# Side-chain swaps in a nanobody designed against an HxlR-type protein

The nanobody covers a largely helical surface of its target, an HTH hxlR-type domain-containing protein from Bacillales. On this surface two glutamates flank a hydrophobic patch of leucine and phenylalanine, with the target's C-terminus alongside.

Target sequence: MNQAVQLVNITRDLSGKWMIPILLNVESSGGRFTPLKNALQIAPSRLSDNLIVMCTAGLIQQQSPFERNHPLLPEYKLTEKGLFMKEAALVLSHSEEQLNKGFLAGKAWNWPVLIALYYEYHEFNSIRRLLDKPTPRIISTRLNQLHNQELVEKELISKPRPKFNYLLSKEARPILQMTNQNLSGLFI

Starting nanobody (VHH): EVQLLESGGGEVQPGGSLRLSCAASGFTFSSYIMSWYRQAPGKQREWVSTIFPLGSTGYAESVKGRFTISRDNAKNTLYLQMSSLRAEDTAVYYCAAKSPSRLSINLGDESAIDYWGQGTLVTVKP

Co-folded model of the target and the binder:
């Protein structure tokens, strides 16, 4: 698997409103449902759904009754895979602070698009082929949103027919270089 | 040649402190998941603590709040700061390294450990 695909996959897996917030807050909340719910200000049904998905993916597991601080209440902890994903989540969170454009991972495909541009996939169809799963409309919407946030630039190419190439902005490029170095370092 | 060389073991009174070190060479230390294990006389080796390349940690329940794992990637060195030591902490302590390509569900799954140190003895006097 080439490095671009590898980073697209991990950033895709970290995407969504609650994945990174849960990964970063499970341990400080003692692995308990209610403290985690309150720390995240998330609806109970939404937290329950996310915890089920994360358990199924092997990122968290429920503690046995003999390991719990309270024998009648469930406690969750990060698995080894979950701690690895938390490491990747910390990389993205640091990069988002540097970019200063809000919680980019909260919308699907923001980070995969930025990764694609860092790896010089500049044409719409080449970005689409790398990402594979999102519709052309989703990719177009994300590119336009990132352009409005000054993270993506458009370049008009006149021949053979008018089209846009997409590039990381001058401001975003060094931060994406740092993001790539830090994420890639996790896979050696 | 890979080497993991533990040091800092010794005798200590109950309630005392020790700092263990593990000097690593022969592999890319900064990318590896590093752990401490211990083996008390007559018992199976048990997991103590793990630290990931960027500093995420896990601890066995028996040592939480008393032990702190850390790493210095520039010096290729793993540390274990042990405090509030008890007689049951008496054991040979081992440094262990594993590649992140061999992740498991449970911290402390020895099956994926790539490299082991020879151990350093910690004795907490009764």
């Amino acid at each position: 698997m080439n490095q671009a695909v590898q980073l697209v996959n991990i950033t895709r897996d970290l995407s969504g409103k609650w994945m990174i917030p849960i990964l970063l807050n499970v341990e400080s909340s003692g692995g308990r449902f209610t403290p985690l719910k309150n720390a995240l200000q998330i609806a109970p049904s939404r937290l329950s759904d996310n915890l089920i998905v994360m358990c199924t993916a092997g990122l968290i597991q429920q503690q046995s009754p003999f390991e719990r601080n309270h024998p009648l209440l469930p406690e969750y902890k990060l698995t080894e895979k979950g701690l690895f994903m938390k490491e990747a989540a910390l990389v993205l969170s640091h990069s988002e602070e540097q970019l200063n454009k809000g919680f980019l991972a909260g919308k699907a495909w923001n980070w995969p698009v930025l990764i694609a541009l860092y790896y010089e996939y500049h044409e719409f169809n080449s970005i689409r082929r790398l990402l594979d799963k999102p519709t052309p409309r989703i990719i177009s919407t994300r590119l336009n949103q990132l352009h409005n946030q000054e993270l993506v630039e458009k370049e008009l190419i006149s021949k053979p027919r008018p089209k846009f190439n997409y590039l990381l902005s001058k401001e975003a490029r060094p931060i994406l270089q740092m993001t790539n170095q830090n994420l890639s370092g996790l896979f050696i | 040649e890979v080497q993991l060389l533990e040091s800092g073991g010794g005798e200590v009174q109950p309630g005392g402190s020790l700092r263990l070190s593990c000097a690593a060479s022969g592999f890319t230390f900064s990318s590896y998941i590093m752990s401490w294990y211990r083996q008390a006389p007559g018992k199976q080796r048990e997991w103590v603590s793990t630290i990931f390349p960027l500093g995420s940690t896990g601890y066995a329940e028996s040592v939480k709040g008393r032990f702190t794992i850390s790493r210095d990637n520039a010096k290729n060195t793993l540390y274990l700061q042990m405090s509030s030591l008890r007689a049951e902490d008496t054991a040979v302590y081992y440094c262990a390294a594993k590649s992140p390509s061999r992740l498991s569900i449970n911290l402390g799954d020895e099956s994926a450990i790539d490299y082991w140190g020879q151990g350093t003895l910690v004795t907490v006097k009764p």

Residues are numbered sequentially along each chain, not by an antibody scheme. All structures and effects on binding come from a prediction model's assessment of the interface, not from measurement. Each mutant carries one or more swaps in the binder and is compared with the reference, the best design so far.

1. Swapping Ile33 to Trp and Leu107 to Phe is expected to reduce affinity sharply. In the starting design, Ile33 in CDR1 makes no lasting target contact, while Leu107 in CDR3 rests against target Glu80 and Leu83. The model cannot place the mutant reliably, and this pair alone does not show which swap is responsible.

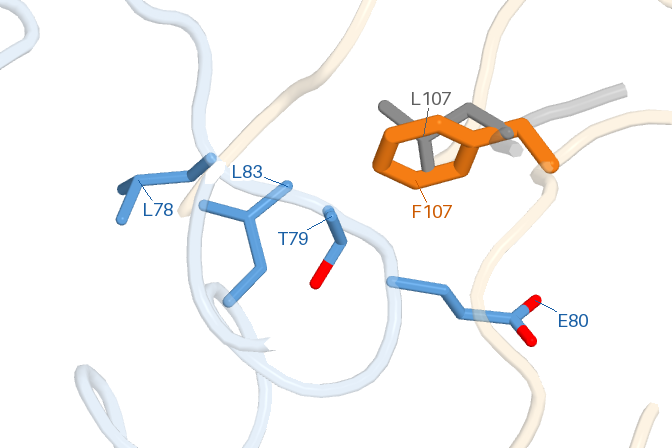
Leu107 to Phe near target Leu78, Thr79, Glu80 and Leu83, with the old side chain gray, the new one orange and target residues blue. Throughout, dashed lines are the polar contacts of just the one model drawn; only those that persist from model to model count as bonds in the text.

2. With Ile33 to Trp alone, the nanobody is far less likely to bind, by the model. This swap is enough to leave the binding pose uncertain, perhaps because the large indole lacks room among its present neighbours.

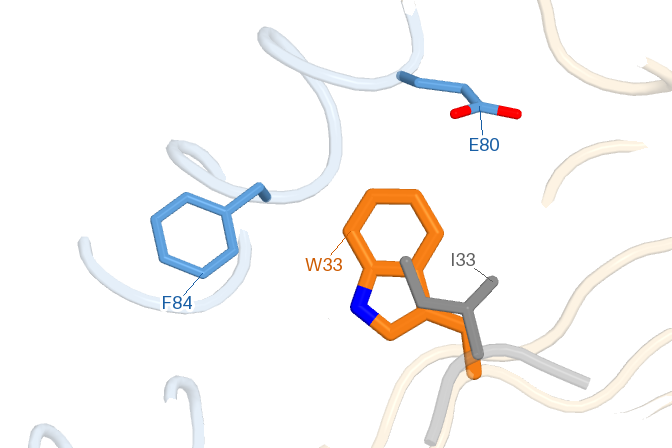
Ile33 to Trp beside target Glu80 and Phe84.

3. Lys98 to Leu, in CDR3, is expected to hurt badly. The lysine lies against target Glu80 and forms a salt bridge with it. Leucine cannot pair with that charge, a likely reason the mutant finds no dependable pose.

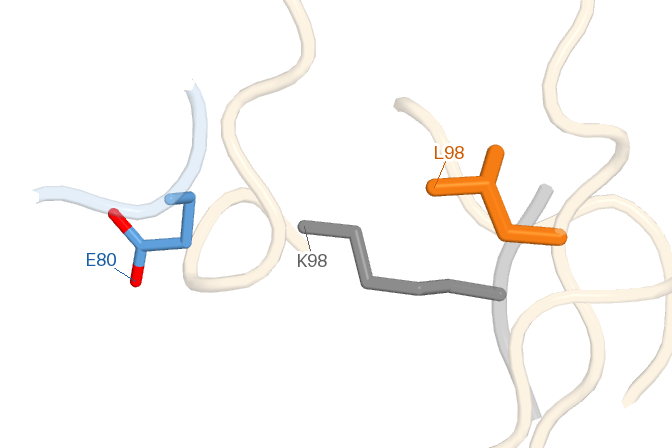
Lys98 to Leu beside target Glu80.

4. A mutant combining Ser56 to Gly and Ser99 to Met is predicted to bind much more weakly. Ser56 in CDR2 hydrogen-bonds to target Glu87 through both backbone and side chain, whereas Ser99 in CDR3 only grazes target Ile188. No convincing complex emerges. The missing Ser56 hydroxyl is a plausible cause, though the methionine may contribute.

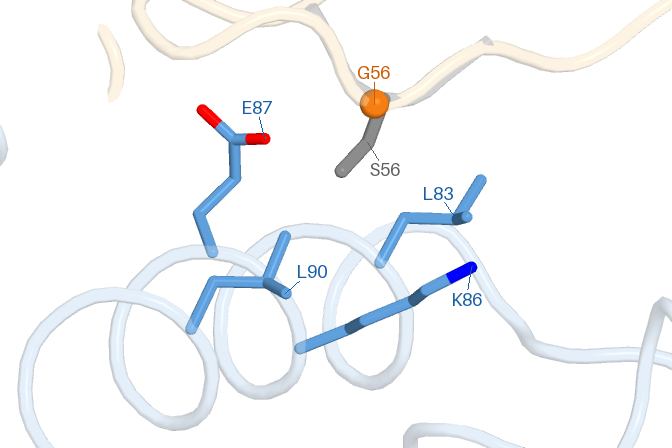
Ser56 to Gly among target Leu83, Lys86, Glu87 and Leu90.

5. Together, Phe52 to Ala and Asp114 to Asn are expected to enhance affinity. Phe52 in CDR2 spans target Glu80, Leu83, Phe84 and Glu87, while alanine reaches only Leu83 and Glu87. Binder Gly55 gains a backbone hydrogen bond to target Glu87, and binder Ser56 meets target Leu83 as binder Leu107 leaves it. Removing the ring may let CDR2 settle closer. Position 114 in CDR3 has no stable contact either way, but neither swap is tested alone. This mutant becomes the reference.

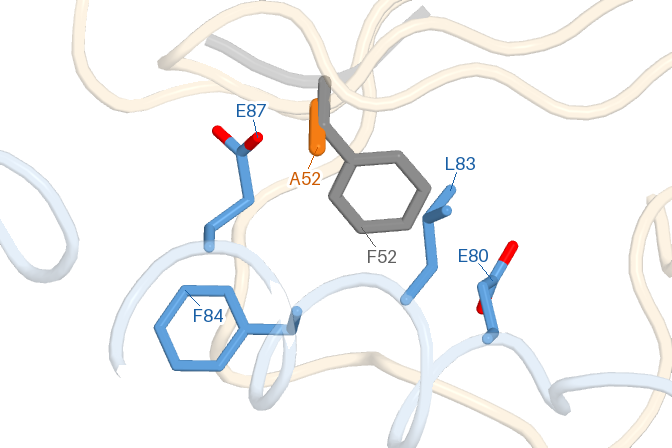
Phe52 to Ala with target Glu80, Leu83, Phe84 and Glu87.

6. On the new reference, Ile33 to Trp is expected to reduce affinity. Isoleucine only brushes target Phe84, whereas tryptophan covers Glu80, Leu83 and Phe84, and binder Pro100 gains target Leu186, Phe187 and Ile188. However, binder Ala52 and Ser56 lose target Leu83, and binder Pro53 loses target Leu186. The indole appears to gain its contacts at the expense of CDR2.

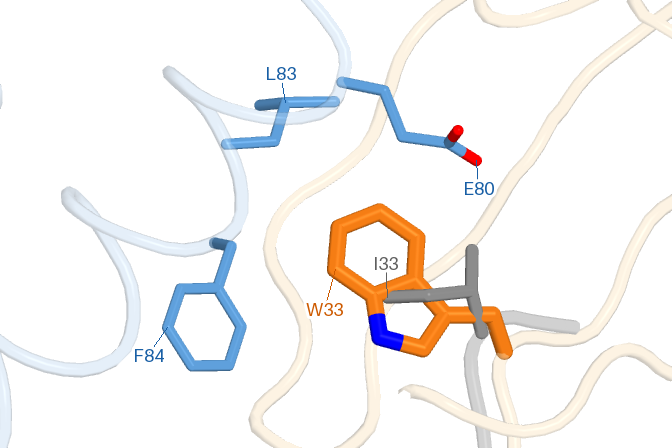
Ile33 to Trp with target Glu80, Leu83 and Phe84.

7. Thr57 to Val, in CDR2, makes binding far less likely in the model. Both side chains merely skim target Glu27 and Leu83, so the contacts do not explain the loss. As the two are similar in shape, the threonine hydroxyl may support the loop itself.

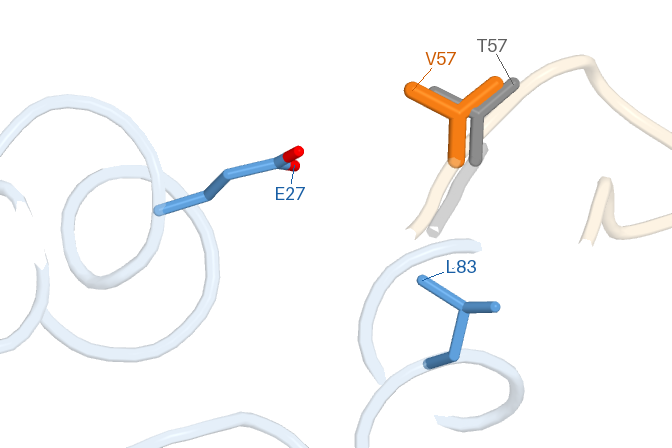
Thr57 to Val near target Glu27 and Leu83.

8. Pairing Ser31 to Asn with Thr57 to Val is expected to hurt. Like serine, Asn31 in CDR1 touches target Ile188 and hydrogen-bonds to its backbone, while Val57 just grazes target Leu83. The penalty is smaller than for Val57 alone, so Asn31 may compensate in part, though the contacts do not show how.

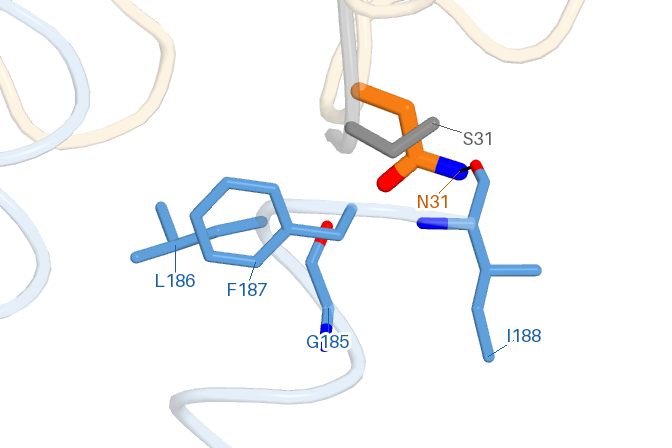
Ser31 to Asn beside target Gly185, Leu186, Phe187 and Ile188.

9. The Leu54 to Tyr mutant is predicted to bind more weakly. This CDR2 position keeps its contacts with target Glu87 and Leu186, and adds Val91, Asn182 and Gly185, including a hydrogen bond to the Asn182 backbone. Meanwhile, binder Ile105 reaches target Gly58 but loses its backbone hydrogen bond with target Glu80. The larger ring may shift the nanobody enough to loosen CDR3.

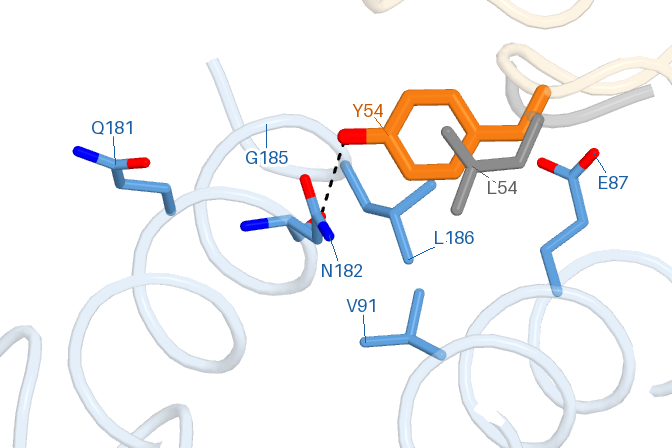
Leu54 to Tyr among target Glu87, Val91, Asn182, Gly185 and Leu186.

10. Leu54 to Glu with Ser56 to Asp is expected to reduce affinity greatly. Both original residues hydrogen-bond to target Glu87, and Leu54 also leans on target Leu186. The mutant cannot be placed with confidence, probably because two new carboxylates repel that glutamate, although their separate effects are unknown.

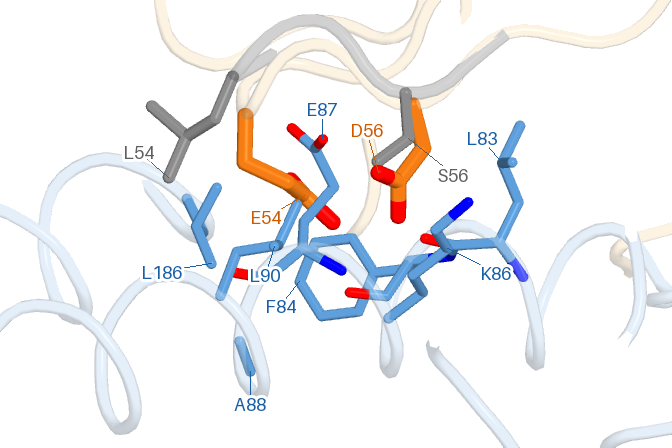
Leu54 to Glu and Ser56 to Asp, laid onto the earlier design's pose, near target Leu83, Lys86, Glu87 and Leu186.

11. Changing Ser56 to Ala leaves the nanobody much less likely to bind, by the model. Serine sits against target Leu83 and Glu87 and offers its hydroxyl to the glutamate. Alanine lacks only that hydroxyl, yet the pose becomes uncertain, which points to the side-chain hydrogen bond as an anchor.

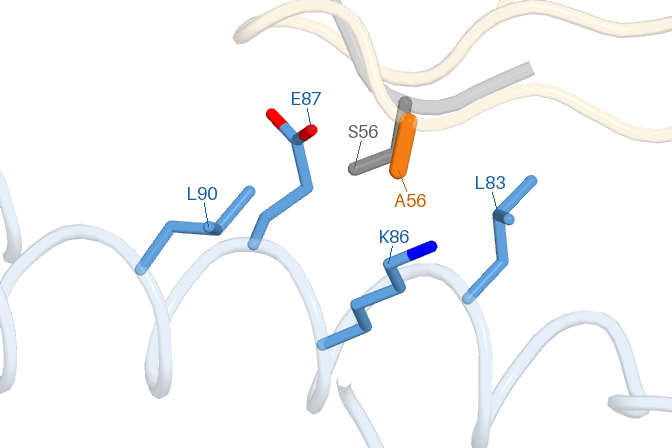
Ser56 to Ala among target Leu83, Lys86, Glu87 and Leu90.

12. Gly55 to Arg, in CDR2, is expected to hurt. The backbone hydrogen bond to target Glu87 persists, but arginine adds no salt bridge. The contacts leave the loss unexplained, though this turn may need glycine's flexibility.

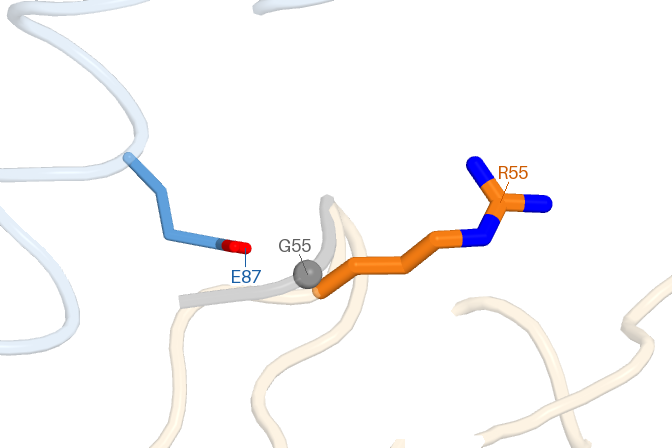
Gly55 to Arg beside target Glu87.

13. With Ile33 to Trp and Leu107 to Phe added to the current reference, the nanobody is predicted to bind more tightly. Trp33 again covers target Glu80, Leu83 and Phe84, and Phe107 extends beyond leucine's contact with target Glu80 to Thr79 and Leu83. Binder Pro100 gains target Leu186 and Phe187, and binder Glu61 hydrogen-bonds to target Gln63. Binder Ala52, Pro53 and Gly55 give up contacts, but Ser56 keeps its hold on target Leu83. Comparison with mutant 6 shows that Phe107 tips the balance when Trp33 is present. The contrast with mutant 1 suggests that Ala52 makes room for the rings, although Asn114 also differs. Both swaps are carried forward.

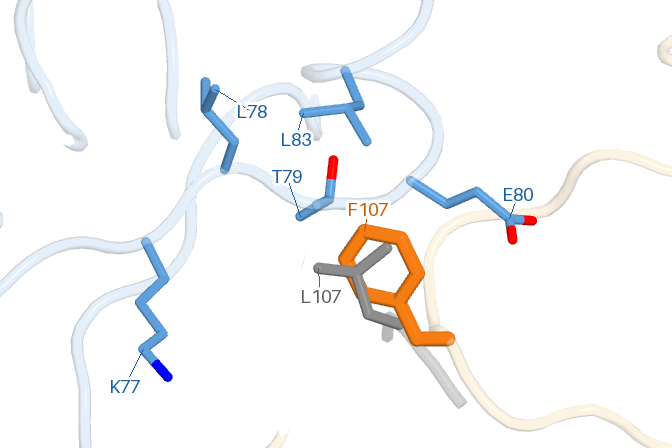
Leu107 to Phe with target Lys77, Leu78, Thr79, Glu80 and Leu83.

14. Arg102 to Tyr, in CDR3, is expected to lower affinity. Either residue scarcely reaches target Glu80, but binder Ser31 loses its packing against target Ile188, and binder Asn106 its hydrogen bond to target Gln61. The effect may be indirect, through loop shape or the loss of positive charge near an acidic surface.

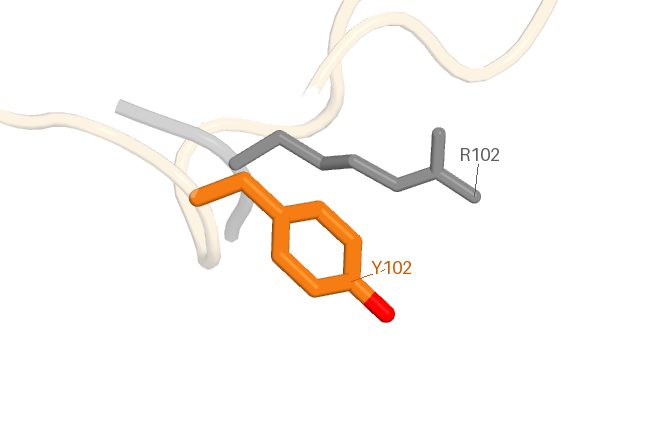
Arg102 to Tyr, with no target residue close enough to be drawn.

15. For Leu103 to Asn, the model makes binding far less likely. This CDR3 leucine lies against target Glu80 and Phe84, and the mutant has no reliable pose. A polar amide is presumably a poor partner for the aromatic ring.

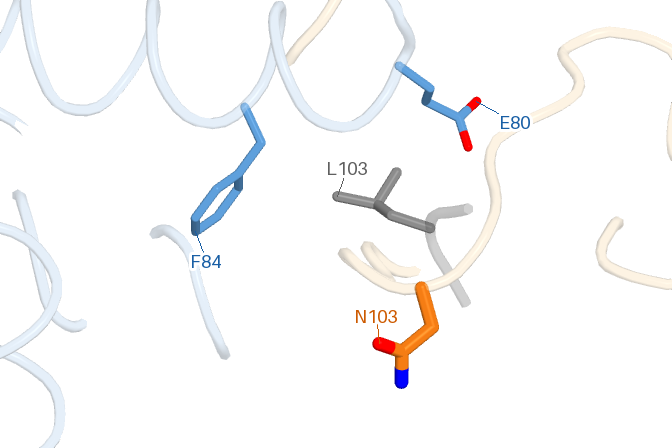
Leu103 to Asn, laid onto the earlier design's pose, beside target Glu80 and Phe84.

16. Swapping Ile105 to Phe is expected to hurt severely. The CDR3 isoleucine contacts target Thr79 and shares a backbone hydrogen bond with target Glu80. Phenylalanine loses both and rests on target Lys81 instead. Binder Ser31, Leu54 and Asn106 also lose contacts, suggesting that the ring disturbs the wider interface.

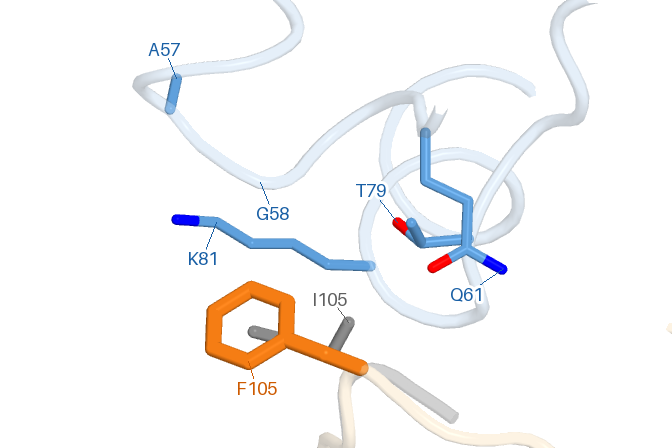
Ile105 to Phe among target Ala57, Gly58, Gln61, Thr79 and Lys81.

17. Gly58 to Ala, in the binder's CDR2, is expected to enhance affinity. Both residues only brush target Leu83, and binder Glu61 loses its hydrogen bond to target Gln63, so these contacts do not account for the gain. Alanine may steady the local backbone. The swap is kept.

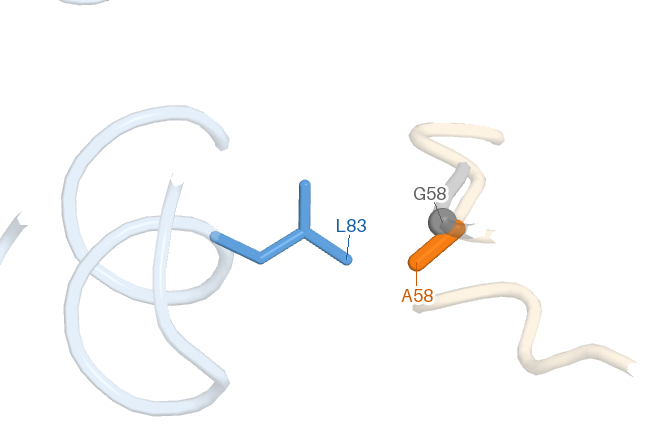
Binder Gly58 to Ala near target Leu83.

Mutant 17 is the best design overall and is predicted to bind much more tightly than the start, with a confidently modelled interface. It carries Ile33 to Trp, Phe52 to Ala, Gly58 to Ala, Leu107 to Phe and Asp114 to Asn.

Final nanobody: EVQLLESGGGEVQPGGSLRLSCAASGFTFSSYWMSWYRQAPGKQREWVSTIAPLGSTAYAESVKGRFTISRDNAKNTLYLQMSSLRAEDTAVYYCAAKSPSRLSINFGDESAINYWGQGTLVTVKP

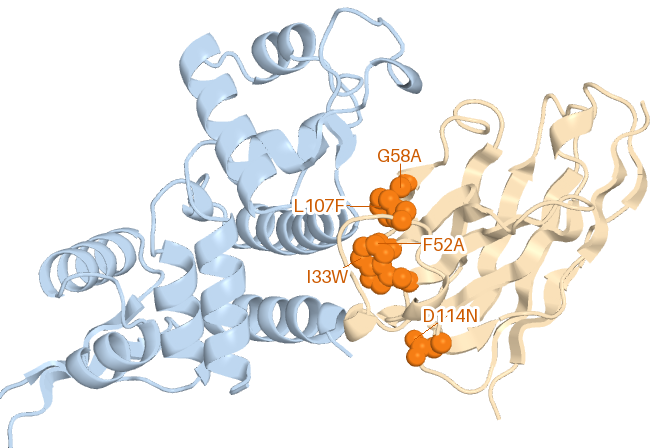
The whole final complex, with the target pale blue, the binder pale orange and side chains that differ from the start as orange spheres.

The predictions favor a binder that satisfies both target glutamates and covers the hydrophobic patch between them. Target Glu80 takes a salt bridge from binder Lys98 and backbone hydrogen bonds from Ser104 and Ile105. Target Glu87 takes hydrogen bonds from the CDR2 backbone and the Ser56 hydroxyl. Over target Leu83 and Phe84, the model prefers binder Leu103 and the aromatic pair Trp33 and Phe107, with the pair favored only in the background containing the small Ala52. Binder Ser31, Leu54 and Pro100 cover the target's C-terminus, while Gly55, Thr57, Ala58 and Arg102 are preferred despite little direct contact.

The predictions argue against acidic side chains facing target Glu87, removing the charge at binder position 98 or the hydroxyls at 56 and 57, a polar residue at 103, and aromatic rings at 54 or 105. Added bulk is expected to help only where neighbouring residues leave room and the anchors on both glutamates stay in place.